The target is phosphopantetheine adenylyltransferase from Listeria welshimeri serovar 6b, an enzyme of coenzyme A biosynthesis. The site combines a largely hydrophobic stretch of β-sheet with neighboring helices and loops, including the target's N-terminus. The binder is a 63-residue minibinder.

Target sequence: MGNKIAVIPGTFDPITNGHLDIIERAAKIFDVLYVAVLNNSSKKPLFTVEERMEMIKQVTAHLPNVAVESASGLTVDYAAKRGATAIVRGLRAVSDFEYEMQIASMNRTLNAEIETFFVMTNTKYSFLSSSMVKEVAQYQGDISELVPEMVNRAIQVKFNK

Starting binder sequence: EIKRTVLEEETYIRGGLKTHEYLLRDNNGVEYYLVITEKEDYDTVLWIDAKTKELVIRFFKIR

A model of the two together, with the target as the first chain:
Amino acid sequence: MGNKIAVIPGTFDPITNGHLDIIERAAKIFDVLYVAVLNNSSKKPLFTVEERMEMIKQVTAHLPNVAVESASGLTVDYAAKRGATAIVRGLRAVSDFEYEMQIASMNRTLNAEIETFFVMTNTKYSFLSSSMVKEVAQYQGDISELVPEMVNRAIQVKFNK
Amino acid sequence: EIKRTVLEEETYIRGGLKTHEYLLRDNNGVEYYLVITEKEDYDTVLWIDAKTKELVIRFFKIR
């Protein structure tokens, strides 16, 4: 019984300790794990796609089976192009699981070869989002326990110089 | 490449829910329990390190 290739999609603006926890745990199960930085947003991200990819590459460098790429369009199409059979999504405590199940069912209709797996975040990160990190940092709050050290430095540069 | 061999498997009912349990060994000799419980709208899938008994990851898999 083998788990082959999975995709973890997300905006990762920036990656948080909650994201990294899920990536590290999933990397133990799958042969190859693609962390896919989504480039679909109409919102103005704090970091460019290239900056986000670089941060993820650095904080996942200890995981030899993790590859970092950008993706646009339908996540199932990207997953199919990589030969993935699984999409892994994190759920926080405040997430709408019923809504996420509907989206996963639609994805299965679009491509029945790809299954969606949900992972609940560690309880210590249940309130943690990239948006919360950016908001706290914008008001000069301490984010050192919420993001990897290099990400903390990158955020300080964006908000302070 | 991770390859896993099924060493043991069992299917049973627990709390009214069909449960599939596997003991797996990978090509590095690491053993896991894989426990799949069927629910109405999804399955729960647990990966447990067989030596430490630590939960590695819990998935909710949409059917």
């Amino acid at each position: 019984m083998g788990n082959k290739i999975a995709v973890i999609p997300g905006t990762f603006d920036p990656i948080t300790n909650g994201h990294l926890d899920i990536i590290e745990r999933a990397a133990k199960i799958f042969d190859v794990l693609y962390v896919a930085v989504l480039n679909n947003s109409s919102k103005k991200p704090l970091f460019t796609v290239e900056e986000r990819m670089e941060m993820i590459k650095q904080v996942t460098a200890h995981l030899p089976n993790v590859a970092v790429e950008s993706a646009s369009g339908l996540t199932v199409d990207y997953a199919a192009k990589r030969g993935a059979t699984a999409i892994v999504r994190g759920l926080r405590a405040v997430s709408d699981f019923e809504y996420e199940m509907q989206i996963a069912s639609m994805n299965r209709t679009l491509n029945a070869e790809i299954e969606t797996f949900f992972v609940m975040t560690n309880t210590k990160y249940s309130f943690l989002s990239s948006s919360m990190v950016k908001e706290v940092a914008q008001y000069q709050g301490d984010i050192s326990e919420l993001v990897p050290e290099m990400v903390n430095r990158a955020i300080q540069v964006k908000f302070n110089k | 490449e991770i390859k896993r061999t099924v060493l043991e498997e069992e299917t049973y009912i627990r709390g009214g829910l069909k449960t599939h349990e596997y003991l797996l060994r990978d090509n590095n000799g690491v053993e896991y329990y894989l426990v799949i419980t069927e629910k109405e709208d999804y399955d729960t899938v647990l990966w447990i390190d067989a030596k430490t008994k630590e939960l590695v990851i819990r998935f909710f898999k949409i059917r």

All structures and effects on binding described here are computed estimates, not measurements. Each trial mutates the working design, meaning the best design so far, and is compared with it.

## Trial 1: E1S and D41L

In the E1S and D41L variant, predicted binding is stronger than in the starting design. The binder's Glu1 forms a salt bridge with target Lys4 but also lies near the like-charged Asp31, whereas Ser1 only grazes Asp31. In another binder loop, Asp41 rests against target Met101, which Leu41 hardly reaches. Binder Ile2 also settles against Asp31. Relief of charge repulsion may help, but the effects of the two mutations cannot be separated. Both are carried forward.

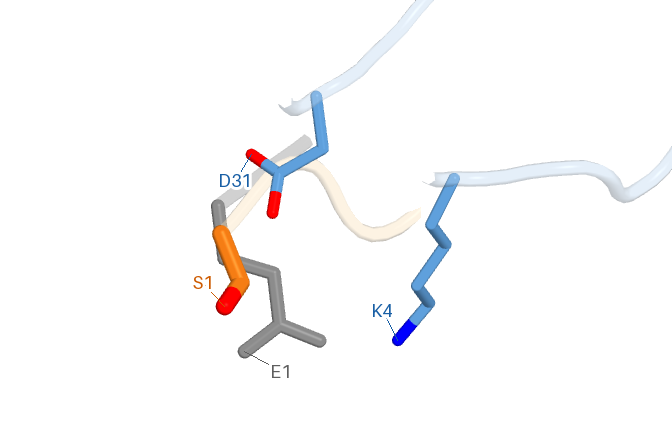
E1S beside target Lys4 and Asp31, with the old side chain in gray, the new one in orange and target residues in blue. In every panel, a dashed line is a polar contact in that particular model; the discussion ignores those that don't recur across predictions.

## Trial 2: E10A and F60Y

Relative to the working design, E10A with F60Y makes the predicted interaction neither stronger nor weaker. Position 10, in the binder's first strand, has no lasting target contact as either residue. In the fifth strand, Tyr60 retains Phe60's backbone hydrogen bond to target Phe118 and its packing against Phe118 and Met120, and also reaches Phe97. The added contact brings no evident benefit, and neither mutation is kept.

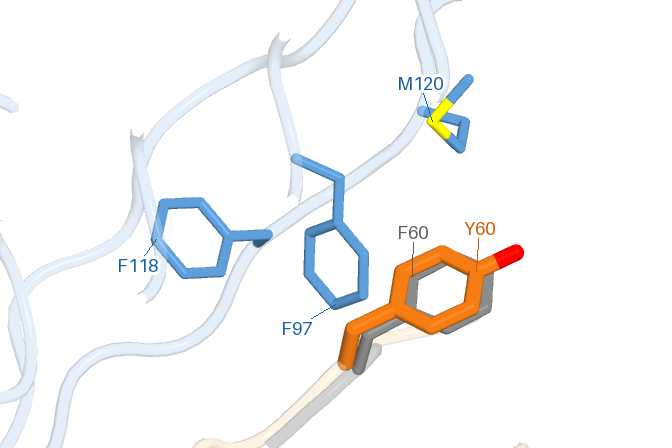
F60Y with target Phe97, Phe118 and Met120.

## Trial 3: R63Y

R63Y is predicted to make the binder hold the target less tightly. At the binder's C-terminus, arginine and tyrosine alike only brush target Arg108, so the contacts do not explain the loss. Arg63 stays.

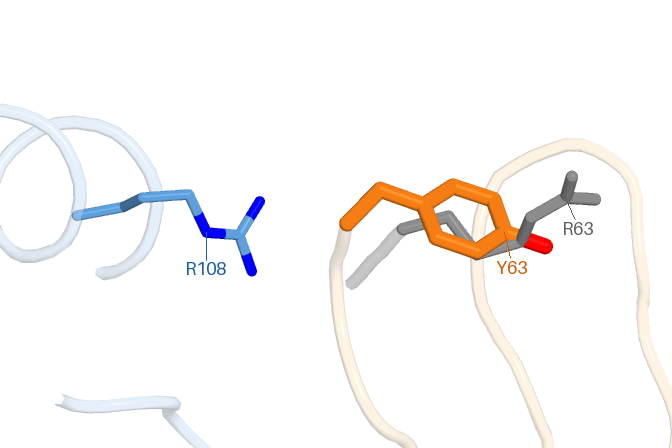
R63Y near target Arg108.

## Trial 4: F59V

Checked computationally, F59V looks like a large downgrade. Phe59, in the binder's fifth strand, sits against a hydrophobic patch formed by target Phe30, Val88, Phe117 and Val119. With valine there, the binder can no longer be placed reliably on the target. Valine is also hydrophobic, but is probably too short to span the patch. Phe59 is retained.

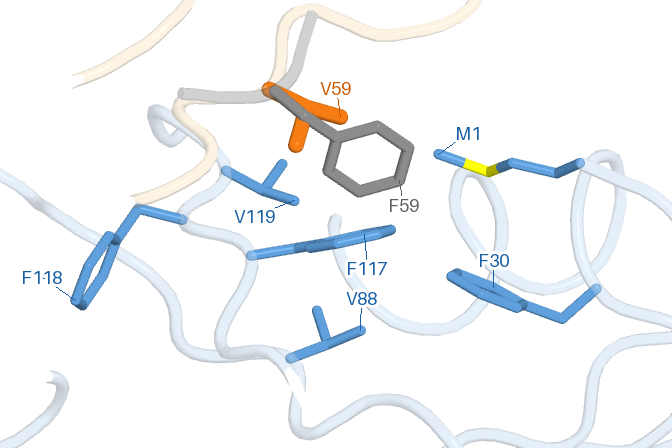
F59V among target residues including Phe30, Val88, Phe117 and Val119.

## Trial 5: W47F and F60I

In the W47F and F60I variant, modelled binding is weaker than in the working design. Phe47, in the binder's fourth strand, still meets target Ile29 as the tryptophan does. Ile60 preserves the backbone hydrogen bond to target Phe118 and the contacts with Phe118 and Met120, and adds Phe97. Elsewhere, binder Ile2 loses its packing against target Asp31. The smaller side chains may fit less fully, although neither can be singled out. Both mutations are set aside.

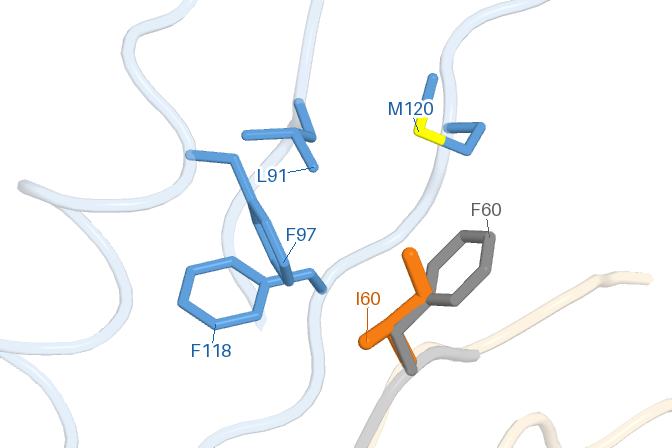
F60I with target Leu91, Phe97, Phe118 and Met120.

## Trial 6: W47I

Relative to the working design, W47I makes the predicted interaction far weaker. Binder Trp47 lies against target Ile29, whereas the Ile47 variant has no dependable binding geometry. A broad aromatic ring may cover this part of the target helix in a way that a compact, branched side chain cannot. Trp47 stays.

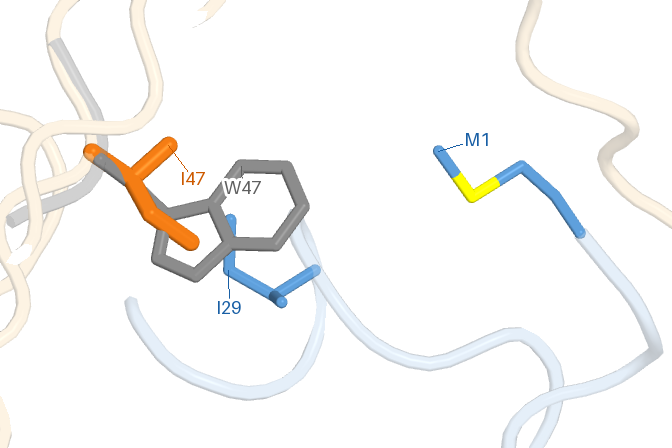
W47I near target Met1 and Ile29.

## Trial 7: W47V and I57R

Together, W47V and I57R are expected to loosen the binder's hold greatly. In the working design, Trp47 contacts target Ile29, while Ile57 in the fifth strand nestles among target Arg25, Ala26, Ile29 and Val119. The variant yields no trustworthy complex from which to read new contacts. Losing the ring at 47 could be responsible, as could bringing a long, positive side chain to a mostly nonpolar spot beside Arg25. Neither mutation is kept.

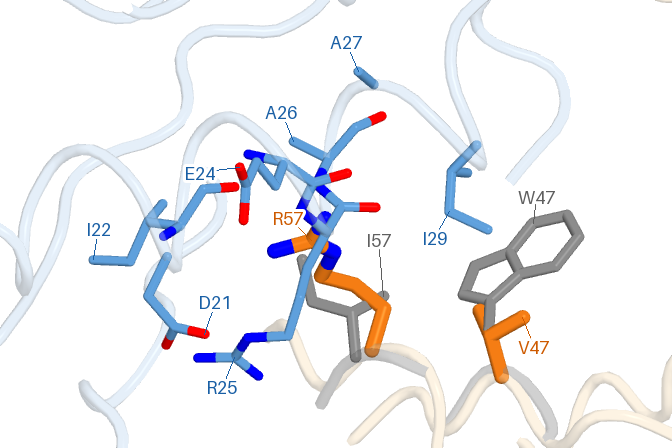
I57R and W47V laid onto the earlier design's pose, with target residues including Arg25, Ala26 and Ile29.

## Trial 8: V45I

In the calculation, V45I looks like an upgrade. Val45, in the binder's fourth strand, makes no persistent target contact, but isoleucine is one carbon larger and reaches target Phe117. Other contacts shift too: binder Lys61 trades its salt bridge with target Glu115 for packing and comes near the like-charged Arg108, while binder Ile62 leaves target Phe118 and gains Ser105. The new hydrophobic contact plausibly outweighs any cost of these shifts. V45I joins the working design.

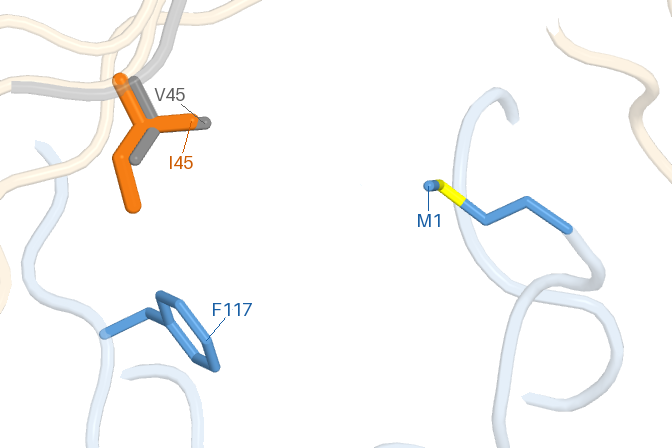
V45I with target Met1 and Phe117.

## Trial 9: L46D

In the L46D variant, predicted binding is stronger than in the working design. Neither leucine nor aspartate at this fourth-strand position touches the target consistently, and the only new contact is a hydrogen bond elsewhere, from binder Ser1 to target Asn3. Because side chains alternate along a strand, residue 46 probably points away from the face that carries Ile45 and Trp47. Any benefit therefore seems indirect, and the contacts do not establish its cause. L46D is carried forward.

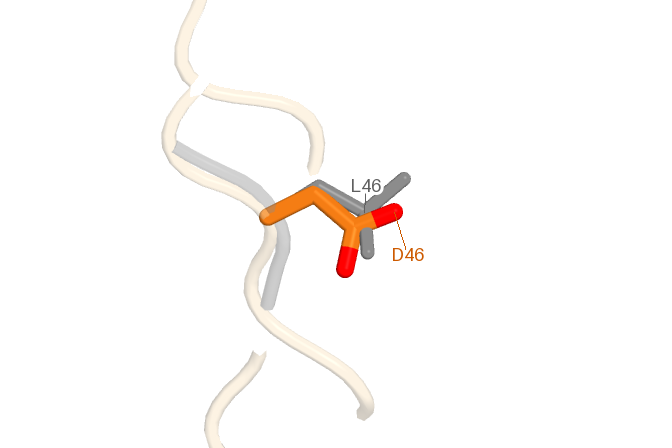
L46D, with no target residue close enough to be drawn.

## Trial 10: F60Y

Relative to the working design, F60Y alone leaves the computed interaction about as strong. Tyr60 again keeps the backbone hydrogen bond to target Phe118 and the packing against Phe118 and Met120, while adding Phe97. The position appears to accept the extra hydroxyl without profiting from it. Phe60 remains.

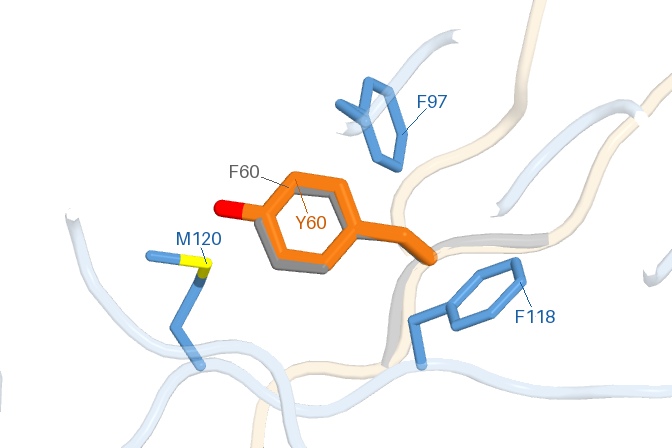
F60Y beside target Phe97, Phe118 and Met120.

## Trial 11: F60Y and K61G

Combining F60Y with K61G is predicted to weaken the binder's grip sharply. Tyr60 maintains the contacts of Phe60. Next to it, binder Lys61 lies along target Glu115 and Phe117, whereas Gly61 merely skims Thr116 and Phe117. Since F60Y alone is neutral, K61G is the likely cause, even though it removes a positive charge near target Arg108. Glycine gives up side-chain packing and may also make the strand too flexible. The pair is not kept.

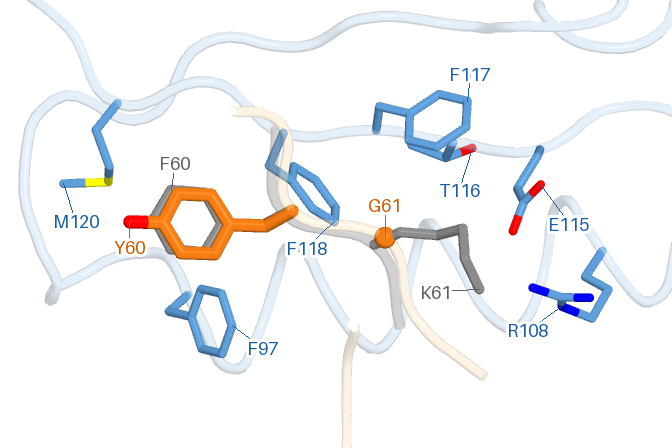
F60Y and K61G with target residues including Arg108, Glu115, Phe117 and Phe118.

## Trial 12: S1E and I57A

Assessed by computation, S1E with I57A looks like a major step down. Restoring Glu1 to the binder removes the hydrogen bond to target Asn3 and leaves only a glancing contact with Asp31. Ala57 scarcely reaches target Arg25 and Ile29 and loses isoleucine's contacts with Ala26 and Val119. New contacts from binder Val56 and Phe59 do not compensate. An underfilled hydrophobic site is a reasonable explanation, though S1E may contribute. Both mutations are dropped.

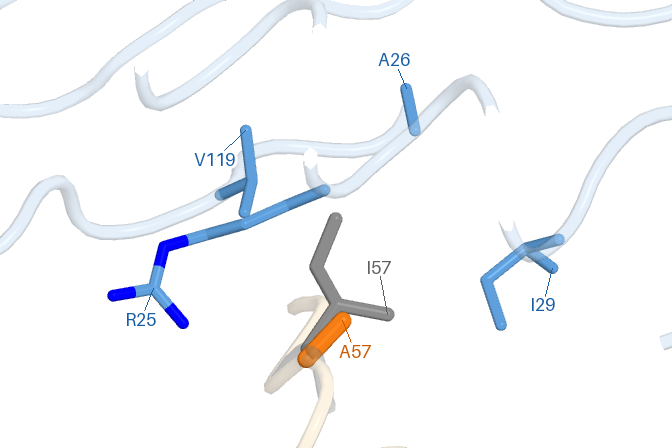
I57A with target Arg25, Ala26, Ile29 and Val119.

## Trial 13: I57D

In the I57D variant, modelled binding is far weaker than in the working design. Asp57 stays against target Arg25 and forms a salt bridge with it, but gives up Ala26, Ile29 and Val119. Contacts around the binder's N-terminus rearrange, and binder Tyr42 loses target Phe97. The new charge pair apparently cannot replace nonpolar packing, perhaps because a carboxylate is costly to withdraw from water. Ile57 stays.

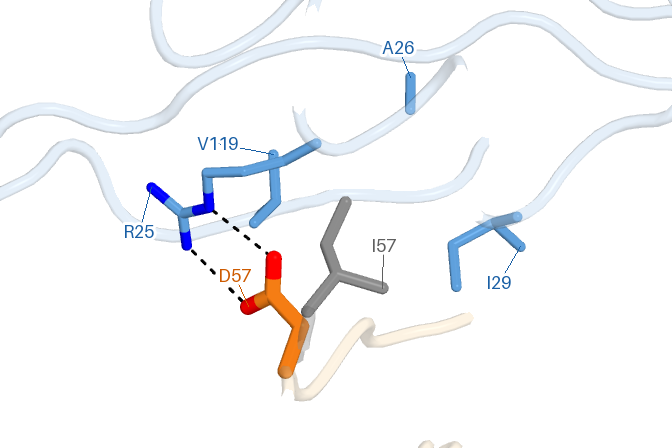
I57D beside target Arg25, Ala26, Ile29 and Val119.

## Trial 14: F59W

Relative to the working design, F59W makes the predicted interaction weaker. Trp59 retains target Phe30, Val88, Phe117 and Val119 and extends to Ala26, but binder Ile57 loses its own contact with Ala26. The larger ring may crowd its neighbor, which would explain why reaching farther does not help. Phe59 is retained.

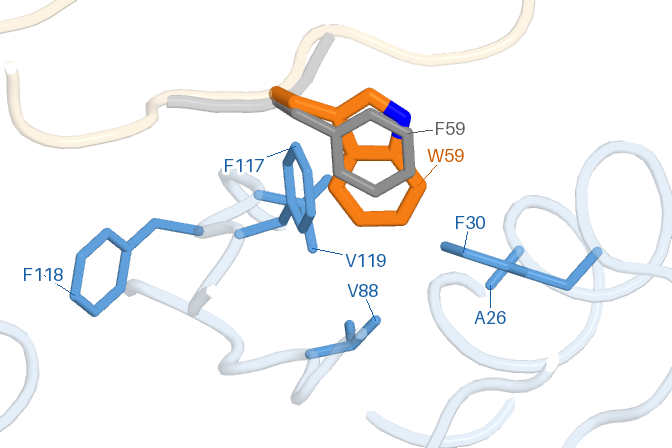
F59W among target residues including Ala26, Phe30, Val88, Phe117 and Val119.

## Trial 15: I2S and F59Y

I2S and F59Y together are expected to make the binder adhere much less well. Ile2, in the binder's N-terminal loop, holds target Asp31 through packing and a backbone hydrogen bond, whereas Ser2 only brushes Lys4 and Asp31. Tyr59 meets the same target residues as Phe59, but binder Ile57 loses target Ile29. A hydroxyl in the hydrophobic patch, a loosened N-terminus or both could account for the result. Neither mutation is kept.

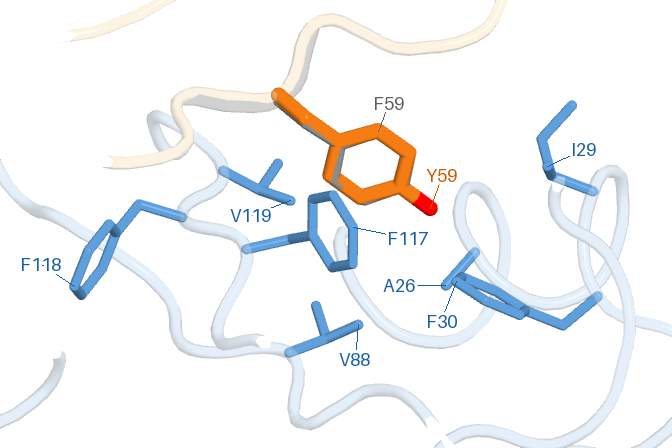
F59Y with target residues including Ile29, Phe30, Val88, Phe117 and Val119.

## Trial 16: R4V

Checked computationally, R4V looks like a downgrade. Arg4, in the binder's first strand, lies against target Met1, pairs with it backbone to backbone, and hydrogen-bonds to the backbone of target Ile29. Val4 sustains none of these contacts, and binder Ser1 loses its bond to target Asn3. Arginine's length and hydrogen-bond donors probably help secure this end of the interface. Arg4 stays.

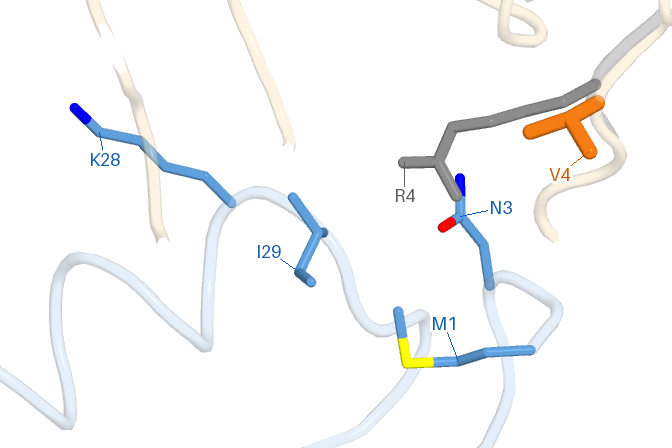
R4V near target Met1, Asn3, Lys28 and Ile29.

## Trial 17: I57F and F60T

In the I57F and F60T variant, predicted binding is far weaker than in the working design. Binder Ile57 normally fits between target Val119 and the helix bearing Ala26, and Phe60 covers target Phe118 and Met120. The variant's placement is too uncertain to assign contacts. Phenylalanine may be too bulky at 57, or threonine too small and polar at 60, and the trial cannot distinguish these possibilities. Both are set aside.

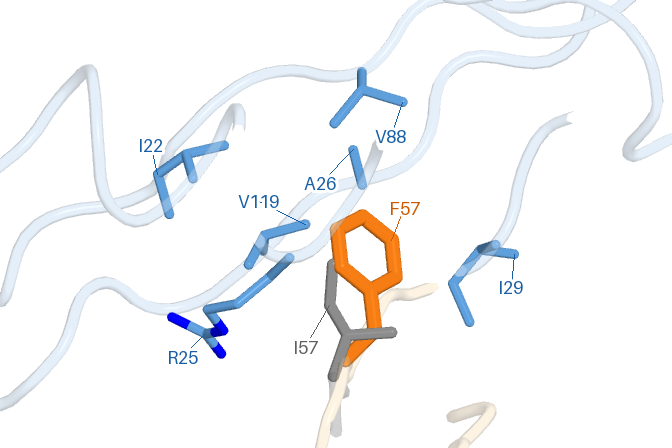
I57F with target residues including Arg25, Ala26, Ile29 and Val119.

## Trial 18: I2W and I62Q

Relative to the working design, I2W with I62Q makes the computed interaction weaker. Trp2 still rests on target Asp31 but lacks Ile2's backbone hydrogen bond. In the fifth strand, Ile62 lies against target Met101, Ala104, Ser105 and Arg108. Gln62 keeps the backbone bond to Arg108 and adds a hydrogen bond to Ser105, but its packing shrinks to Met101 alone. The polar contact may be a poor trade, although I2W could also be responsible. Neither is kept.

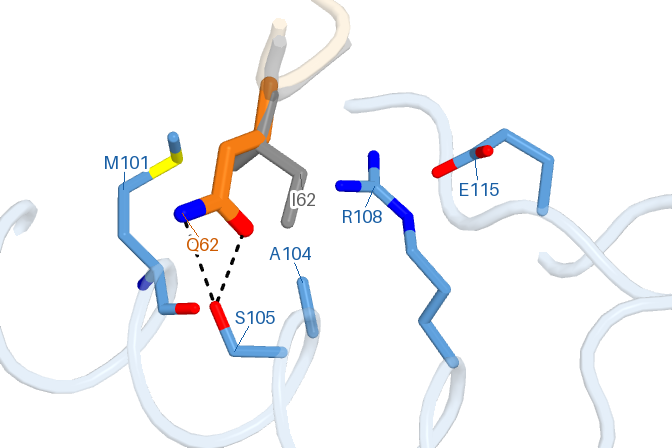
I62Q with target Met101, Ala104, Ser105, Arg108 and Glu115.

## Trial 19: F59G and R63Y

F59G with R63Y is predicted to leave the binder with a much poorer hold. In the working design, Phe59 covers the patch around target Phe30 and Val88, and Arg63 now makes a backbone hydrogen bond to target Arg108. No reliable bound arrangement emerges for the variant. Removing the ring probably matters most, by analogy with F59V, but R63Y is also unfavorable alone. Both mutations are dropped.

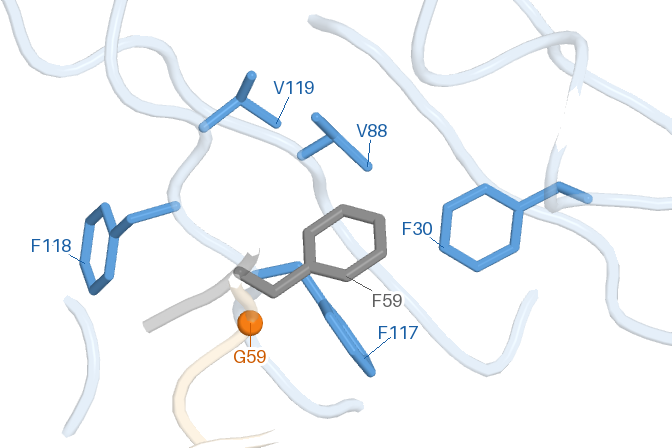
F59G with target Phe30, Val88, Phe117, Phe118 and Val119.

## The resulting design

The best design overall is that of trial 9, which carries E1S, D41L, V45I and L46D. It is predicted to bind far better than the starting design, and its interface is modelled with confidence.

Final binder sequence: SIKRTVLEEETYIRGGLKTHEYLLRDNNGVEYYLVITEKELYDTIDWIDAKTKELVIRFFKIR

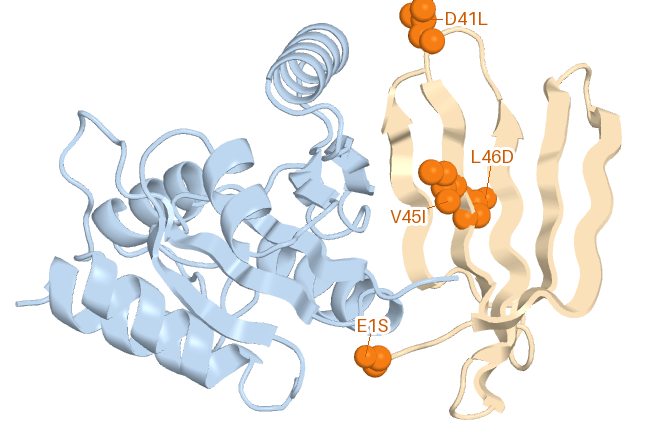
The whole final complex, with the target in pale blue, the binder in pale orange and the side chains that differ from the start as orange spheres.

## What this target wants from a binder

The predictions favor a binder strand that pairs with the backbone of target Phe118 and presents well-fitted hydrophobic side chains. Binder position 59 does best with phenylalanine against target Phe30, Val88, Phe117 and Val119, and position 57 with isoleucine against Ala26 and Ile29. Position 60 accepts phenylalanine or tyrosine. Position 61 appears to need a side chain, such as lysine, that can lie along target Glu115 and Phe117. Isoleucine is favored at 62, although the evidence comes only from a paired mutation.

On the neighboring strand, the predictions favor tryptophan at 47 over target Ile29, isoleucine at 45 to reach target Phe117, and aspartate over leucine at the noncontacting position 46. At the edges, they favor arginine at binder positions 4 and 63, and Ser1 and Leu41 as a pair over the acidic residues they replace.

The changes to avoid, on these predictions, are shrinking or enlarging Phe59, removing the aromatic ring at 47, placing a charge at 57 and introducing glycine at 61. A new salt bridge or hydrogen bond is unlikely to pay when it comes at the expense of this hydrophobic packing.